Side-chain replacements in a minibinder against ribosome-binding factor A

Target, ribosome-binding factor A from Pseudomonadota: MKSMSARQSKVANEVQHIVALALVQGRIPSTLPLTRITVMECWISADLRVARAYLQVPAELNTPEFFADANAQLAKAMRKILANGLATKYTPDISFWPAETEISYPAPQKDIIK

Starting binder: MIEKLERKLHKLLIDFYETAWEVKQNPTKKNLRKLKKVYREMERVARELERELEREGKSPEEVEEVLFDMLGFLPAGYLRKMEKLVKAYNQ

This is the structural model for those sequences.
Amino acid sequence: MKSMSARQSKVANEVQHIVALALVQGRIPSTLPLTRITVMECWISADLRVARAYLQVPAELNTPEFFADANAQLAKAMRKILANGLATKYTPDISFWPAETEISYPAPQKDIIK
Amino acid sequence: MIEKLERKLHKLLIDFYETAWEVKQNPTKKNLRKLKKVYREMERVARELERELEREGKSPEEVEEVLFDMLGFLPAGYLRKMEKLVKAYNQ
């Protein structure tokens, strides 16, 4: 688990609040069932430029394809919402990840590392 | 330099997902080619990040951990799924 400073934690909590509210209010057009998403926690990098929202969804939706679609449909729009809601110098680029570490992925591919 | 590469890789990952969605919605060879271009750029930046981490003295295990934290396993597998989808639609 990545530790966060007190400042990082305060910003991450604000990100979590903004993201959760935007999903419930339907502020982003999406084919995904946004009302079935729970934002469990957020992480933000030390320089406050990269954020991750960890999402819990029903088991039947908890697939690599769901999170690929979430990132495709929500990430850029959510960043714009964060730009309006955060007082930070830079708006973090946000991505969406499963809250559980045991999501079923395809067999590991190492080509992109090598 | 490392943080800059990490931010670039993160932005490319989002571009990859967005482009993959375009392939899913319209599975043409042209859209697949766009997805492959983004994937290759991700690969180039990931290799550059690997080299910078090694230059800083990171162990092979530490380098793998950073790259996994940035990318997971999804992009390569999803690229293969999109290739199969386009093949099925276009023969």

Every structure and effect reported here comes from computer prediction of the interface, not from measurement.

(1) The binder replacements Y17F and K24E give a variant that underperforms the starting design in silico. In the binder's first helix, Y17 lies against target A68, N71 and A72, and K24 forms a salt bridge with target D69. Phenylalanine keeps the ring but lacks the hydroxyl, while glutamate would face a like charge. The variant cannot be placed reliably on the target, so either explanation is an inference. The starting sequence remains the working design, on which each variant is built and against which it is compared.

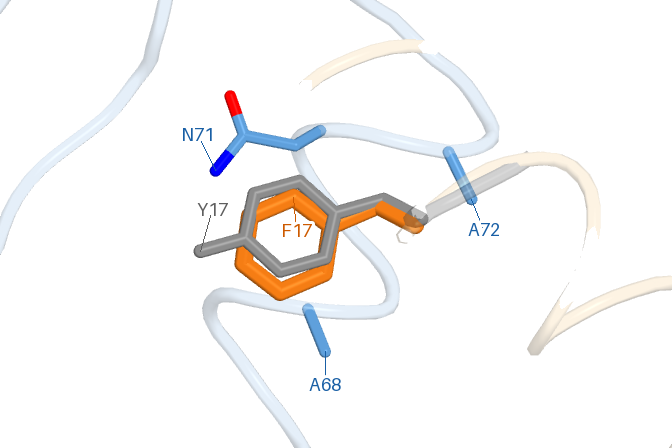
Y17F overlaid on the earlier pose by target A68, N71 and A72, with the old side chain gray, the new one orange and target residues blue. Throughout, dashed lines are the polar contacts of just the one model drawn; the discussion ignores those that don't recur across predictions.

(2) Together, E3R, F73G and G77L are predicted to diminish binding. The original binder residues only graze the target: E3 at D47, and the loop residues F73 and G77 at Y105 and Q109. No dependable pose emerges for the variant. Adding one glycine and removing another may reshape the loop, but such light contacts do not reveal which replacement is responsible.

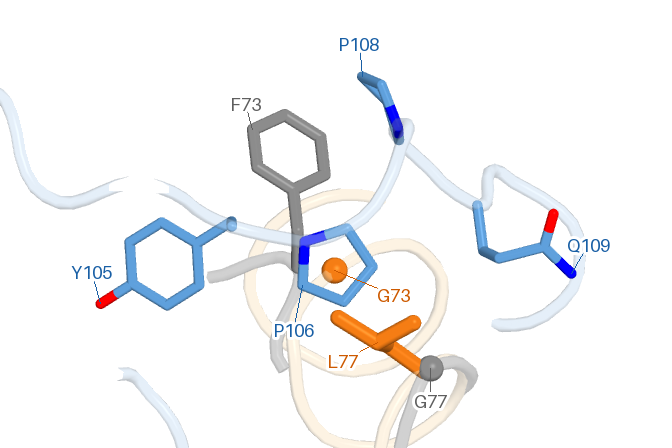
F73G and G77L overlaid on the earlier pose, with target Y105, P106, P108 and Q109.

(3) With E3R, E18G and E83K, the modelled interaction gets much stronger. Binder R3 rests against target D47, which the glutamate hardly reached, and a positive side chain plausibly suits this acidic neighbor better. E18G gives up packing and a salt bridge with target K76, leaving a glycine that just brushes target A72, so that bridge is dispensable in this combination. Binder position 83, in the fourth helix, has no lasting target contact before or after. The gain cannot be assigned to one replacement, and all three enter the working design.

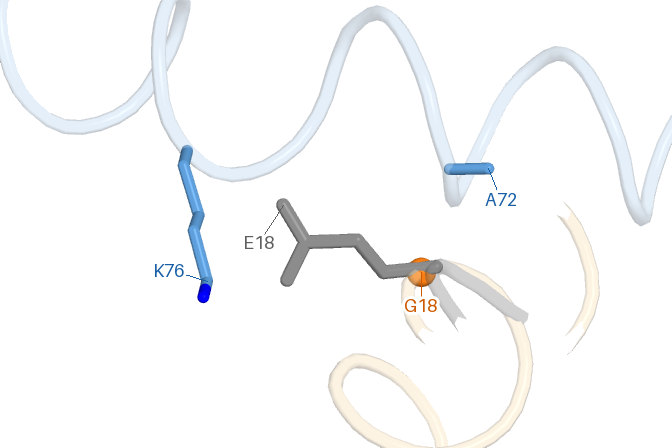
E18G beside target A72 and K76.

(4) The variant carrying R3K, R7K and E43K underperforms by a wide margin in silico. In the working design, binder R3 and R7 both meet target D47, with R7 forming a salt bridge and also lying along target R49 and V50. Binder E43 contacts target I113. Lysine preserves arginine's charge but not its broad guanidinium group, which may matter around D47, and at position 43 it reverses the charge. Without a reliable pose, the new contacts are unknown.

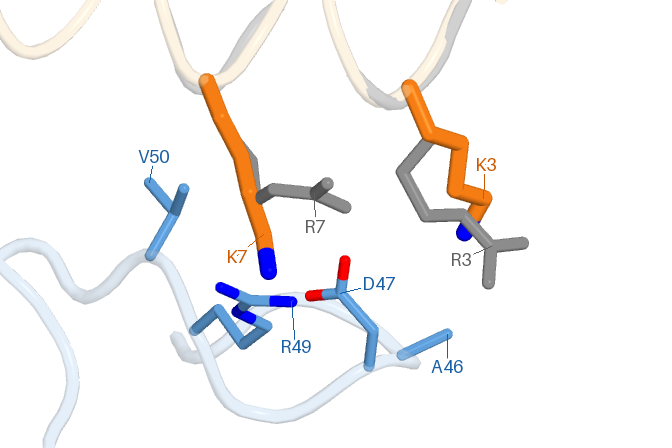
R7K and R3K overlaid on the earlier pose, with target A46, D47, R49 and V50.

(5) M42S, E50D and F68L are predicted to diminish binding sharply. Binder positions 42 and 50, in the second helix, hold no persistent target contact in either the working design or the variant, and F68L loses only a glancing contact with target I112. These contacts do not account for so large an effect. Smaller side chains at 42 and 68 could loosen the packing of the binder's own helices.

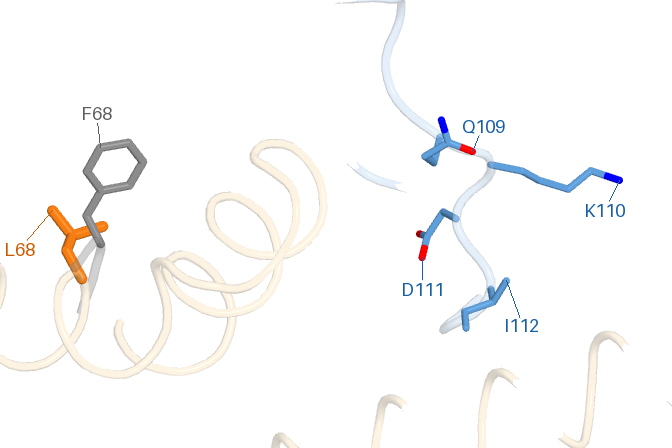
F68L near target Q109, K110, D111 and I112.

(6) Combining Y17K, E50V and F68M makes the modelled interaction far weaker. Binder Y17 covers target A68, N71 and A72, a small, largely nonpolar helical surface that probably suits a ring better than a flexible, charged lysine. Binder E50 has no regular target partner, and F68 only skims target I112. Position 17 is thus a natural suspect, but it is not changed alone and the variant's placement is uncertain.

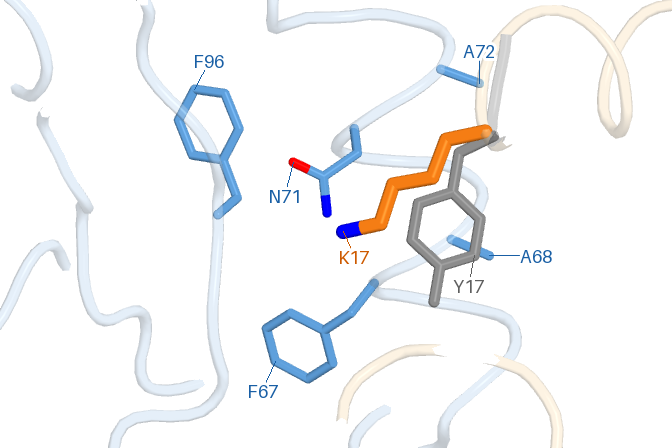
Y17K overlaid on the earlier pose, with target F67, A68, N71, A72 and F96.

(7) The variant with L35M and E64A outperforms the working design in silico. Neither binder position, 35 in the second helix or 64 in the third, engages the target consistently before or after, so direct contacts leave the gain unexplained. Alanine favors helices and removes a negative charge, while methionine is a more flexible hydrophobic residue than leucine; either might adjust how the binder presents its surface. Both replacements are carried forward.

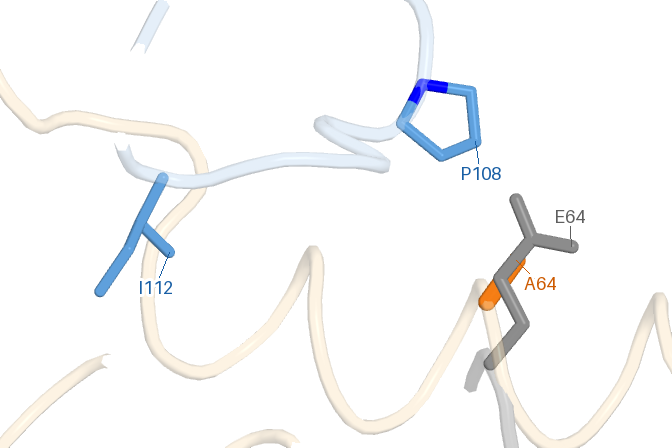
E64A shown with target P108 and I112.

(8) H10N, Y17L and G72M greatly weaken the modelled interaction. Binder H10 sits against the target strand residues V50, D93, I94 and S95 and hydrogen-bonds to S95, whereas asparagine loses that bond and only grazes the patch. Leucine at 17 retains target A68 and N71 but not A72. The pose shifts, with binder M72 reaching target W97 and Y105 and binder I14 meeting target N71. These additions apparently fail to compensate for the reduced fit at 10 and 17.

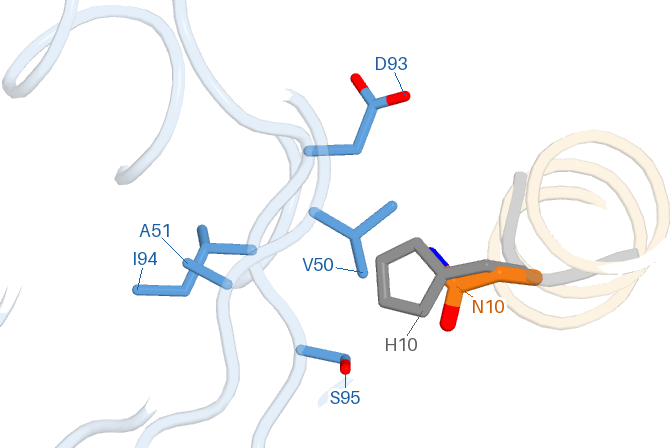
H10N beside target V50, A51, D93, I94 and S95.

(9) For L13F, I14F and K24E, the prediction is strongly diminished binding. Binder L13 leans on target W97, I14 fits against target A75 and S95, and K24 pairs with target D69. Two adjacent phenylalanines may crowd a surface that accommodates aliphatic side chains, and glutamate again sets acid against acid. The variant has no trustworthy pose in which to check either idea.

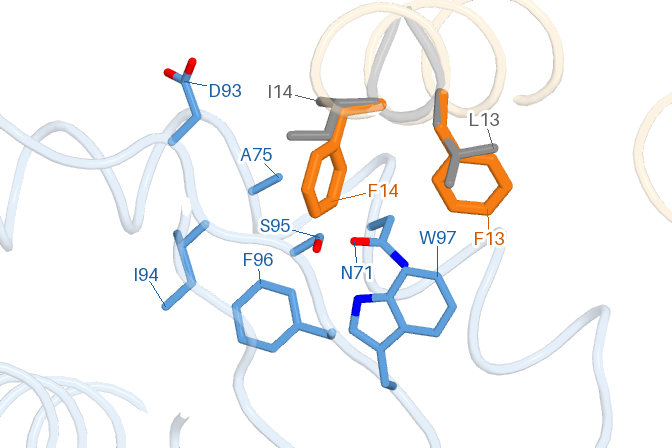
I14F and L13F overlaid on the earlier pose, with target A75, S95, W97 and neighbors.

(10) A variant bearing K11Y, R47W and L67T underperforms heavily in silico. Binder K11 and R47 make only marginal contact with target D93 and I113, respectively, and L67 has no stable target contact in the working design. This explains little, and the variant's binding mode is unresolved. Exchanging two charges for bulky rings and placing a β-branched threonine in a helix might disturb the binder itself.

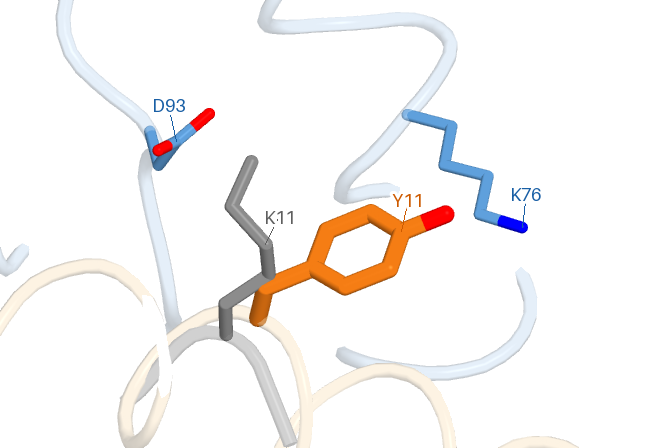
K11Y near target K76 and D93.

(11) With L74I and K81F, the modelled interaction gets weaker. Binder L74 lightly touches target P64 and Q109, while isoleucine settles against target P106. In the fourth helix, K81F removes a salt bridge to target E65 and supplies no steady contact in return. The unchanged binder F73 also loses its packing with target W97. The two losses plausibly outweigh the new loop contact.

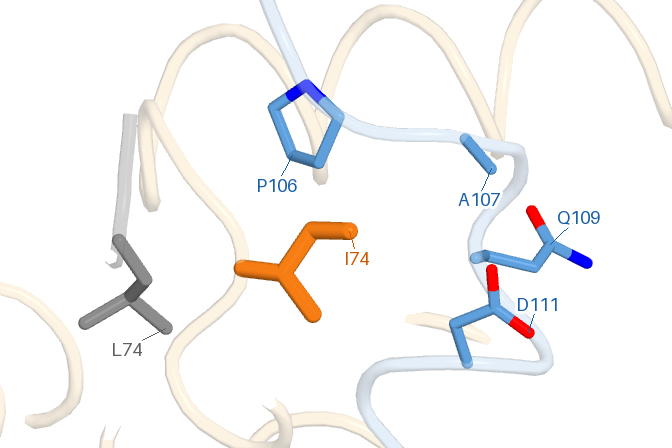
L74I beside target P106, A107, Q109 and D111.

(12) K11E, I14F and F68I are predicted to diminish binding substantially. K11E puts a negative charge near target D93, I14F enlarges the side chain that fits against target A75 and S95, and F68I removes a ring that now rests on target P108. Repulsion, crowding and lost packing are all possible, although the variant is not positioned with enough confidence to distinguish them.

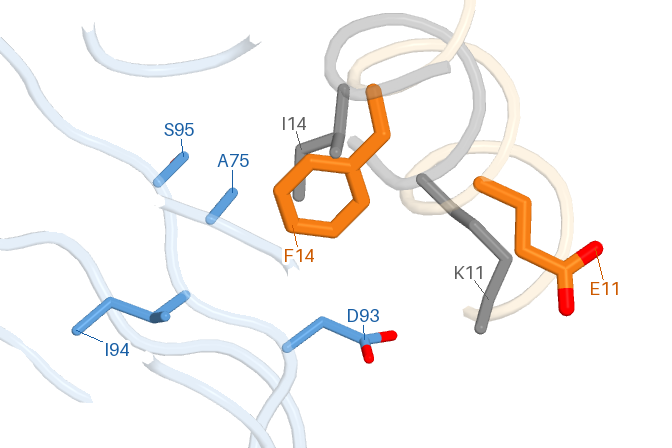
I14F and K11E with target A75, D93, I94 and S95.

(13) Introducing W21F, L71G and F73Q leaves the modelled interaction much weaker. Binder W21 spans target T31, D69, A72 and Q73, while L71 meets target I112 and F73 meets target W97. Each replacement reduces nonpolar surface, through a smaller ring, a deleted side chain or a polar amide. Loss of packing at several sites is a reasonable interpretation, though no reliable complex is obtained.

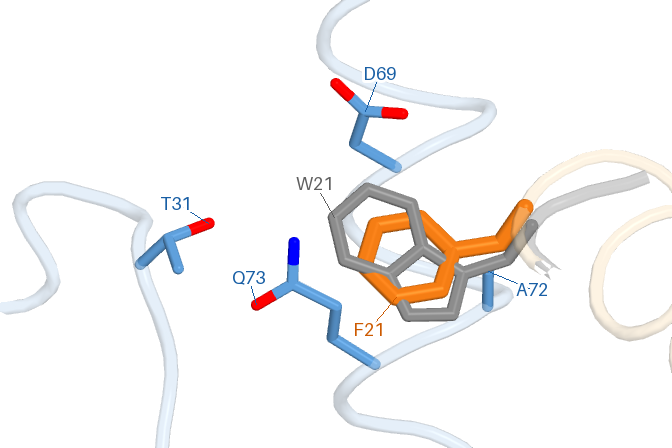
W21F with target T31, D69, A72 and Q73.

(14) The M70I, F73L and L74Y variant underperforms in silico. Binder position 70 stays in faint contact with target R52 and W97, leucine at 73 still lies against W97, and tyrosine at 74 gains packing with target Y105 and P108. The losses occur elsewhere: binder I14 parts from target S95, and binder D69 loses its salt bridge to target R52. Changes in and beside this loop may therefore improve local contact at the expense of the fit along the target's strands.

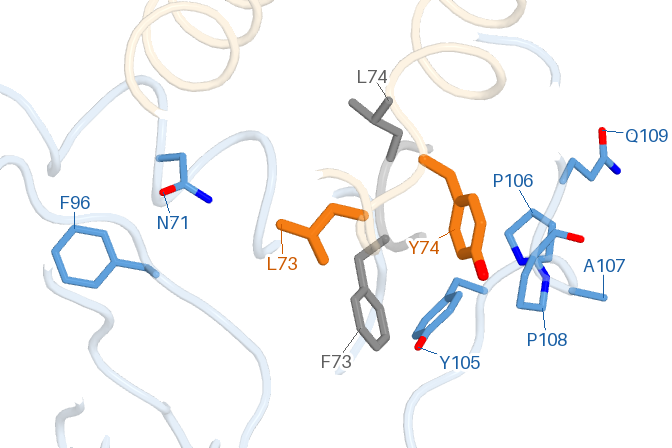
F73L and L74Y with target N71, F96 and Y105 through Q109.

(15) R3F paired with L71I is predicted to diminish binding. Phenylalanine at 3 only brushes target A46 and D47 and offers the aspartate no complementary charge, while isoleucine at 71 keeps the contact with target I112. Binder Y39 gains a hydrogen bond to the backbone of target D111, and binder L74 and A76 pack against target P64 and D111, respectively. However, binder I14 and F73 lose their hold on target S95 and W97, suggesting that what is gained is worth less than what is given up.

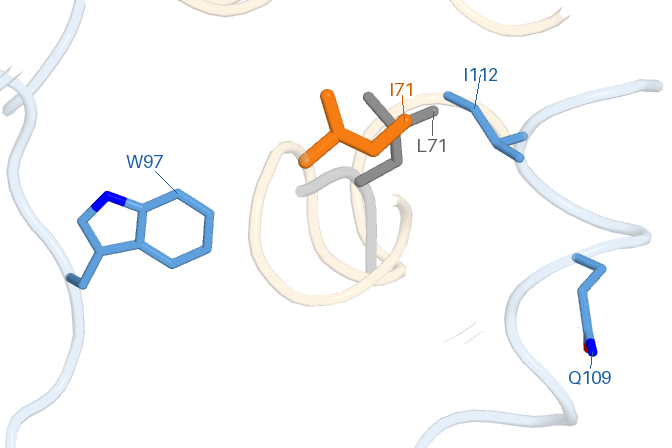
L71I near target W97, Q109 and I112.

(16) The modelled interaction gets far weaker with E6D and Y17W. Binder position 6 has no sustained target contact in either form, and tryptophan at 17 covers the same target A68, N71 and A72 as tyrosine. Binder A46 picks up target I113, but binder F68 and F73 come away from target P108 and W97. The larger ring may alter how the binder sits, or aspartate, a poorer helix former than glutamate, may unsettle the first helix.

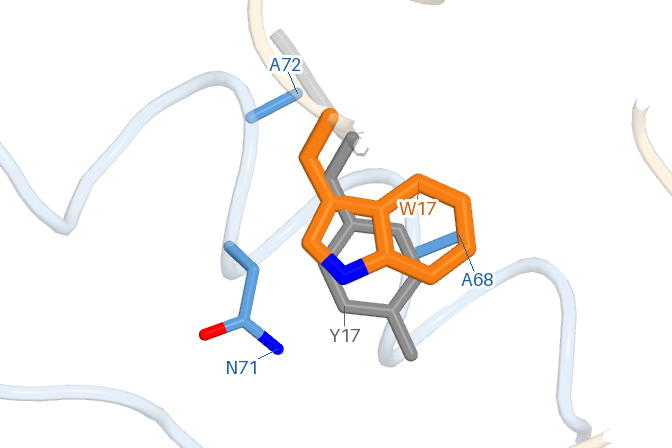
Y17W beside target A68, N71 and A72.

(17) R3E and D69N yield a variant that underperforms in silico. Restoring glutamate at binder position 3 brings a like charge close to target D47. At binder position 69, asparagine exchanges the salt bridge with target R52 for a backbone hydrogen bond. Both replacements remove charge complementarity, which fits the outcome without showing how much each contributes.

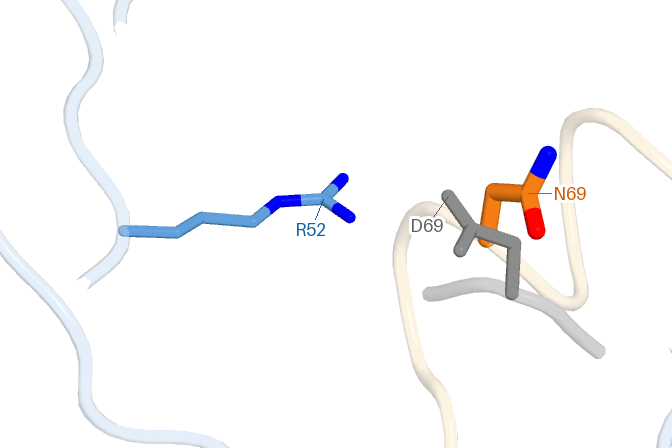
Binder D69N beside target R52.

(18) R3Y, K11F and E43T are predicted to diminish binding severely. The first two replace positive binder residues near target D47 and D93 with neutral rings, and the third shortens a side chain that lies along target I112 and I113. A poorer electrostatic match and reduced packing could both contribute, but the variant's orientation is too uncertain to assign new contacts.

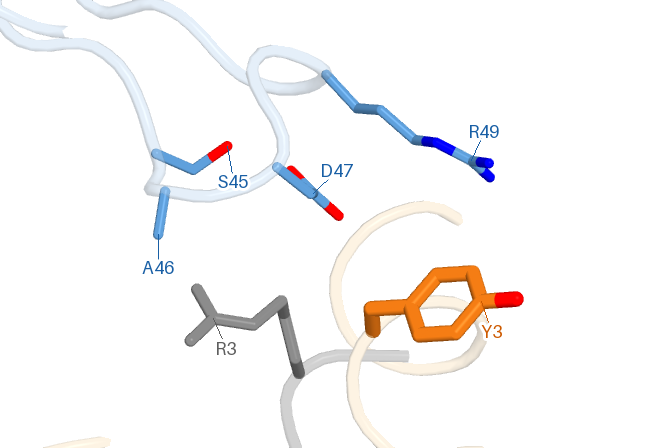
R3Y with target S45, A46, D47 and R49.

(19) With I14Y, W21L and E43K, the variant greatly underperforms in silico. Tyrosine, like phenylalanine before it, may be too bulky where binder I14 meets target A75 and S95. Leucine is unlikely to cover the target surface spanned by W21, from T31 to D69, A72 and Q73, and E43K reverses a charge beside target I112 and I113. No convincing pose is found, so these readings rest on the earlier contacts.

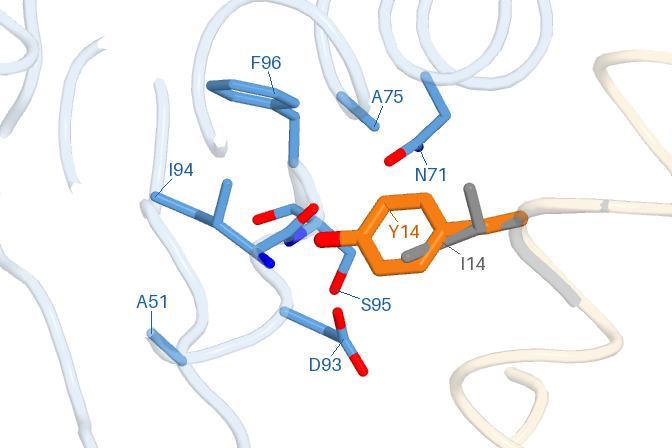
I14Y overlaid on the earlier pose, with target A51, N71, A75 and D93 through F96.

The best design overall is variant 7, which carries E3R, E18G, L35M, E64A and E83K. It far outperforms the starting design in silico, and its interface is predicted with confidence.

Final binder: MIRKLERKLHKLLIDFYGTAWEVKQNPTKKNLRKMKKVYREMERVARELERELEREGKSPEEVAEVLFDMLGFLPAGYLRKMKKLVKAYNQ

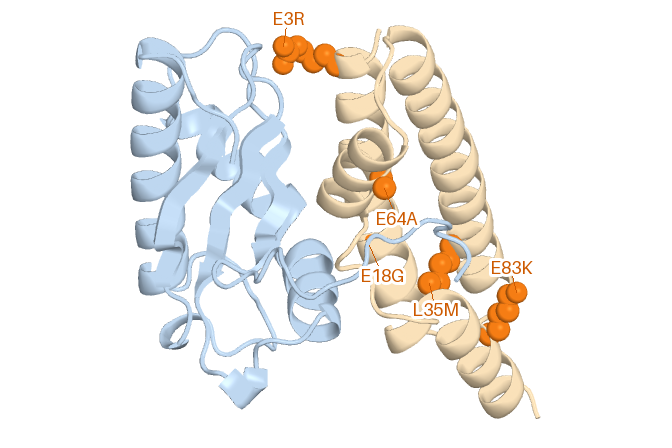
The whole final complex, with the target pale blue, the binder pale orange and side chains that differ from the start as orange spheres.

The predictions favor a binder whose first helix lays closely fitted side chains across the target's helical and strand surfaces. On the target helix, this means tyrosine at binder position 17 against A68, N71 and A72, and tryptophan at 21 against D69, A72 and Q73. Toward the strands, it means histidine at 10 to hydrogen-bond with target S95, and aliphatic residues at 13, against target W97, and at 14, against target A75 and S95. Further packing comes from binder F73 on target W97, binder P75 and Y78 around target A68, and binder Y39, E43, F68 and L71 along the target's C-terminal P108, I112 and I113.

Around this packing, the predictions favor complementary charges: arginines at binder positions 3 and 7 for target D47, lysines at 24 and 81 for target D69 and E65, and aspartate at 69 for target R52. A salt bridge from position 18 to target K76 is not required. They disfavor variants that put acids opposite the target's acids, add a ring at 14, shrink W21, replace Y17 or F68, or gain contacts on the target's tail while losing those on its strands. Because every variant combines replacements, these preferences for individual positions remain inferences.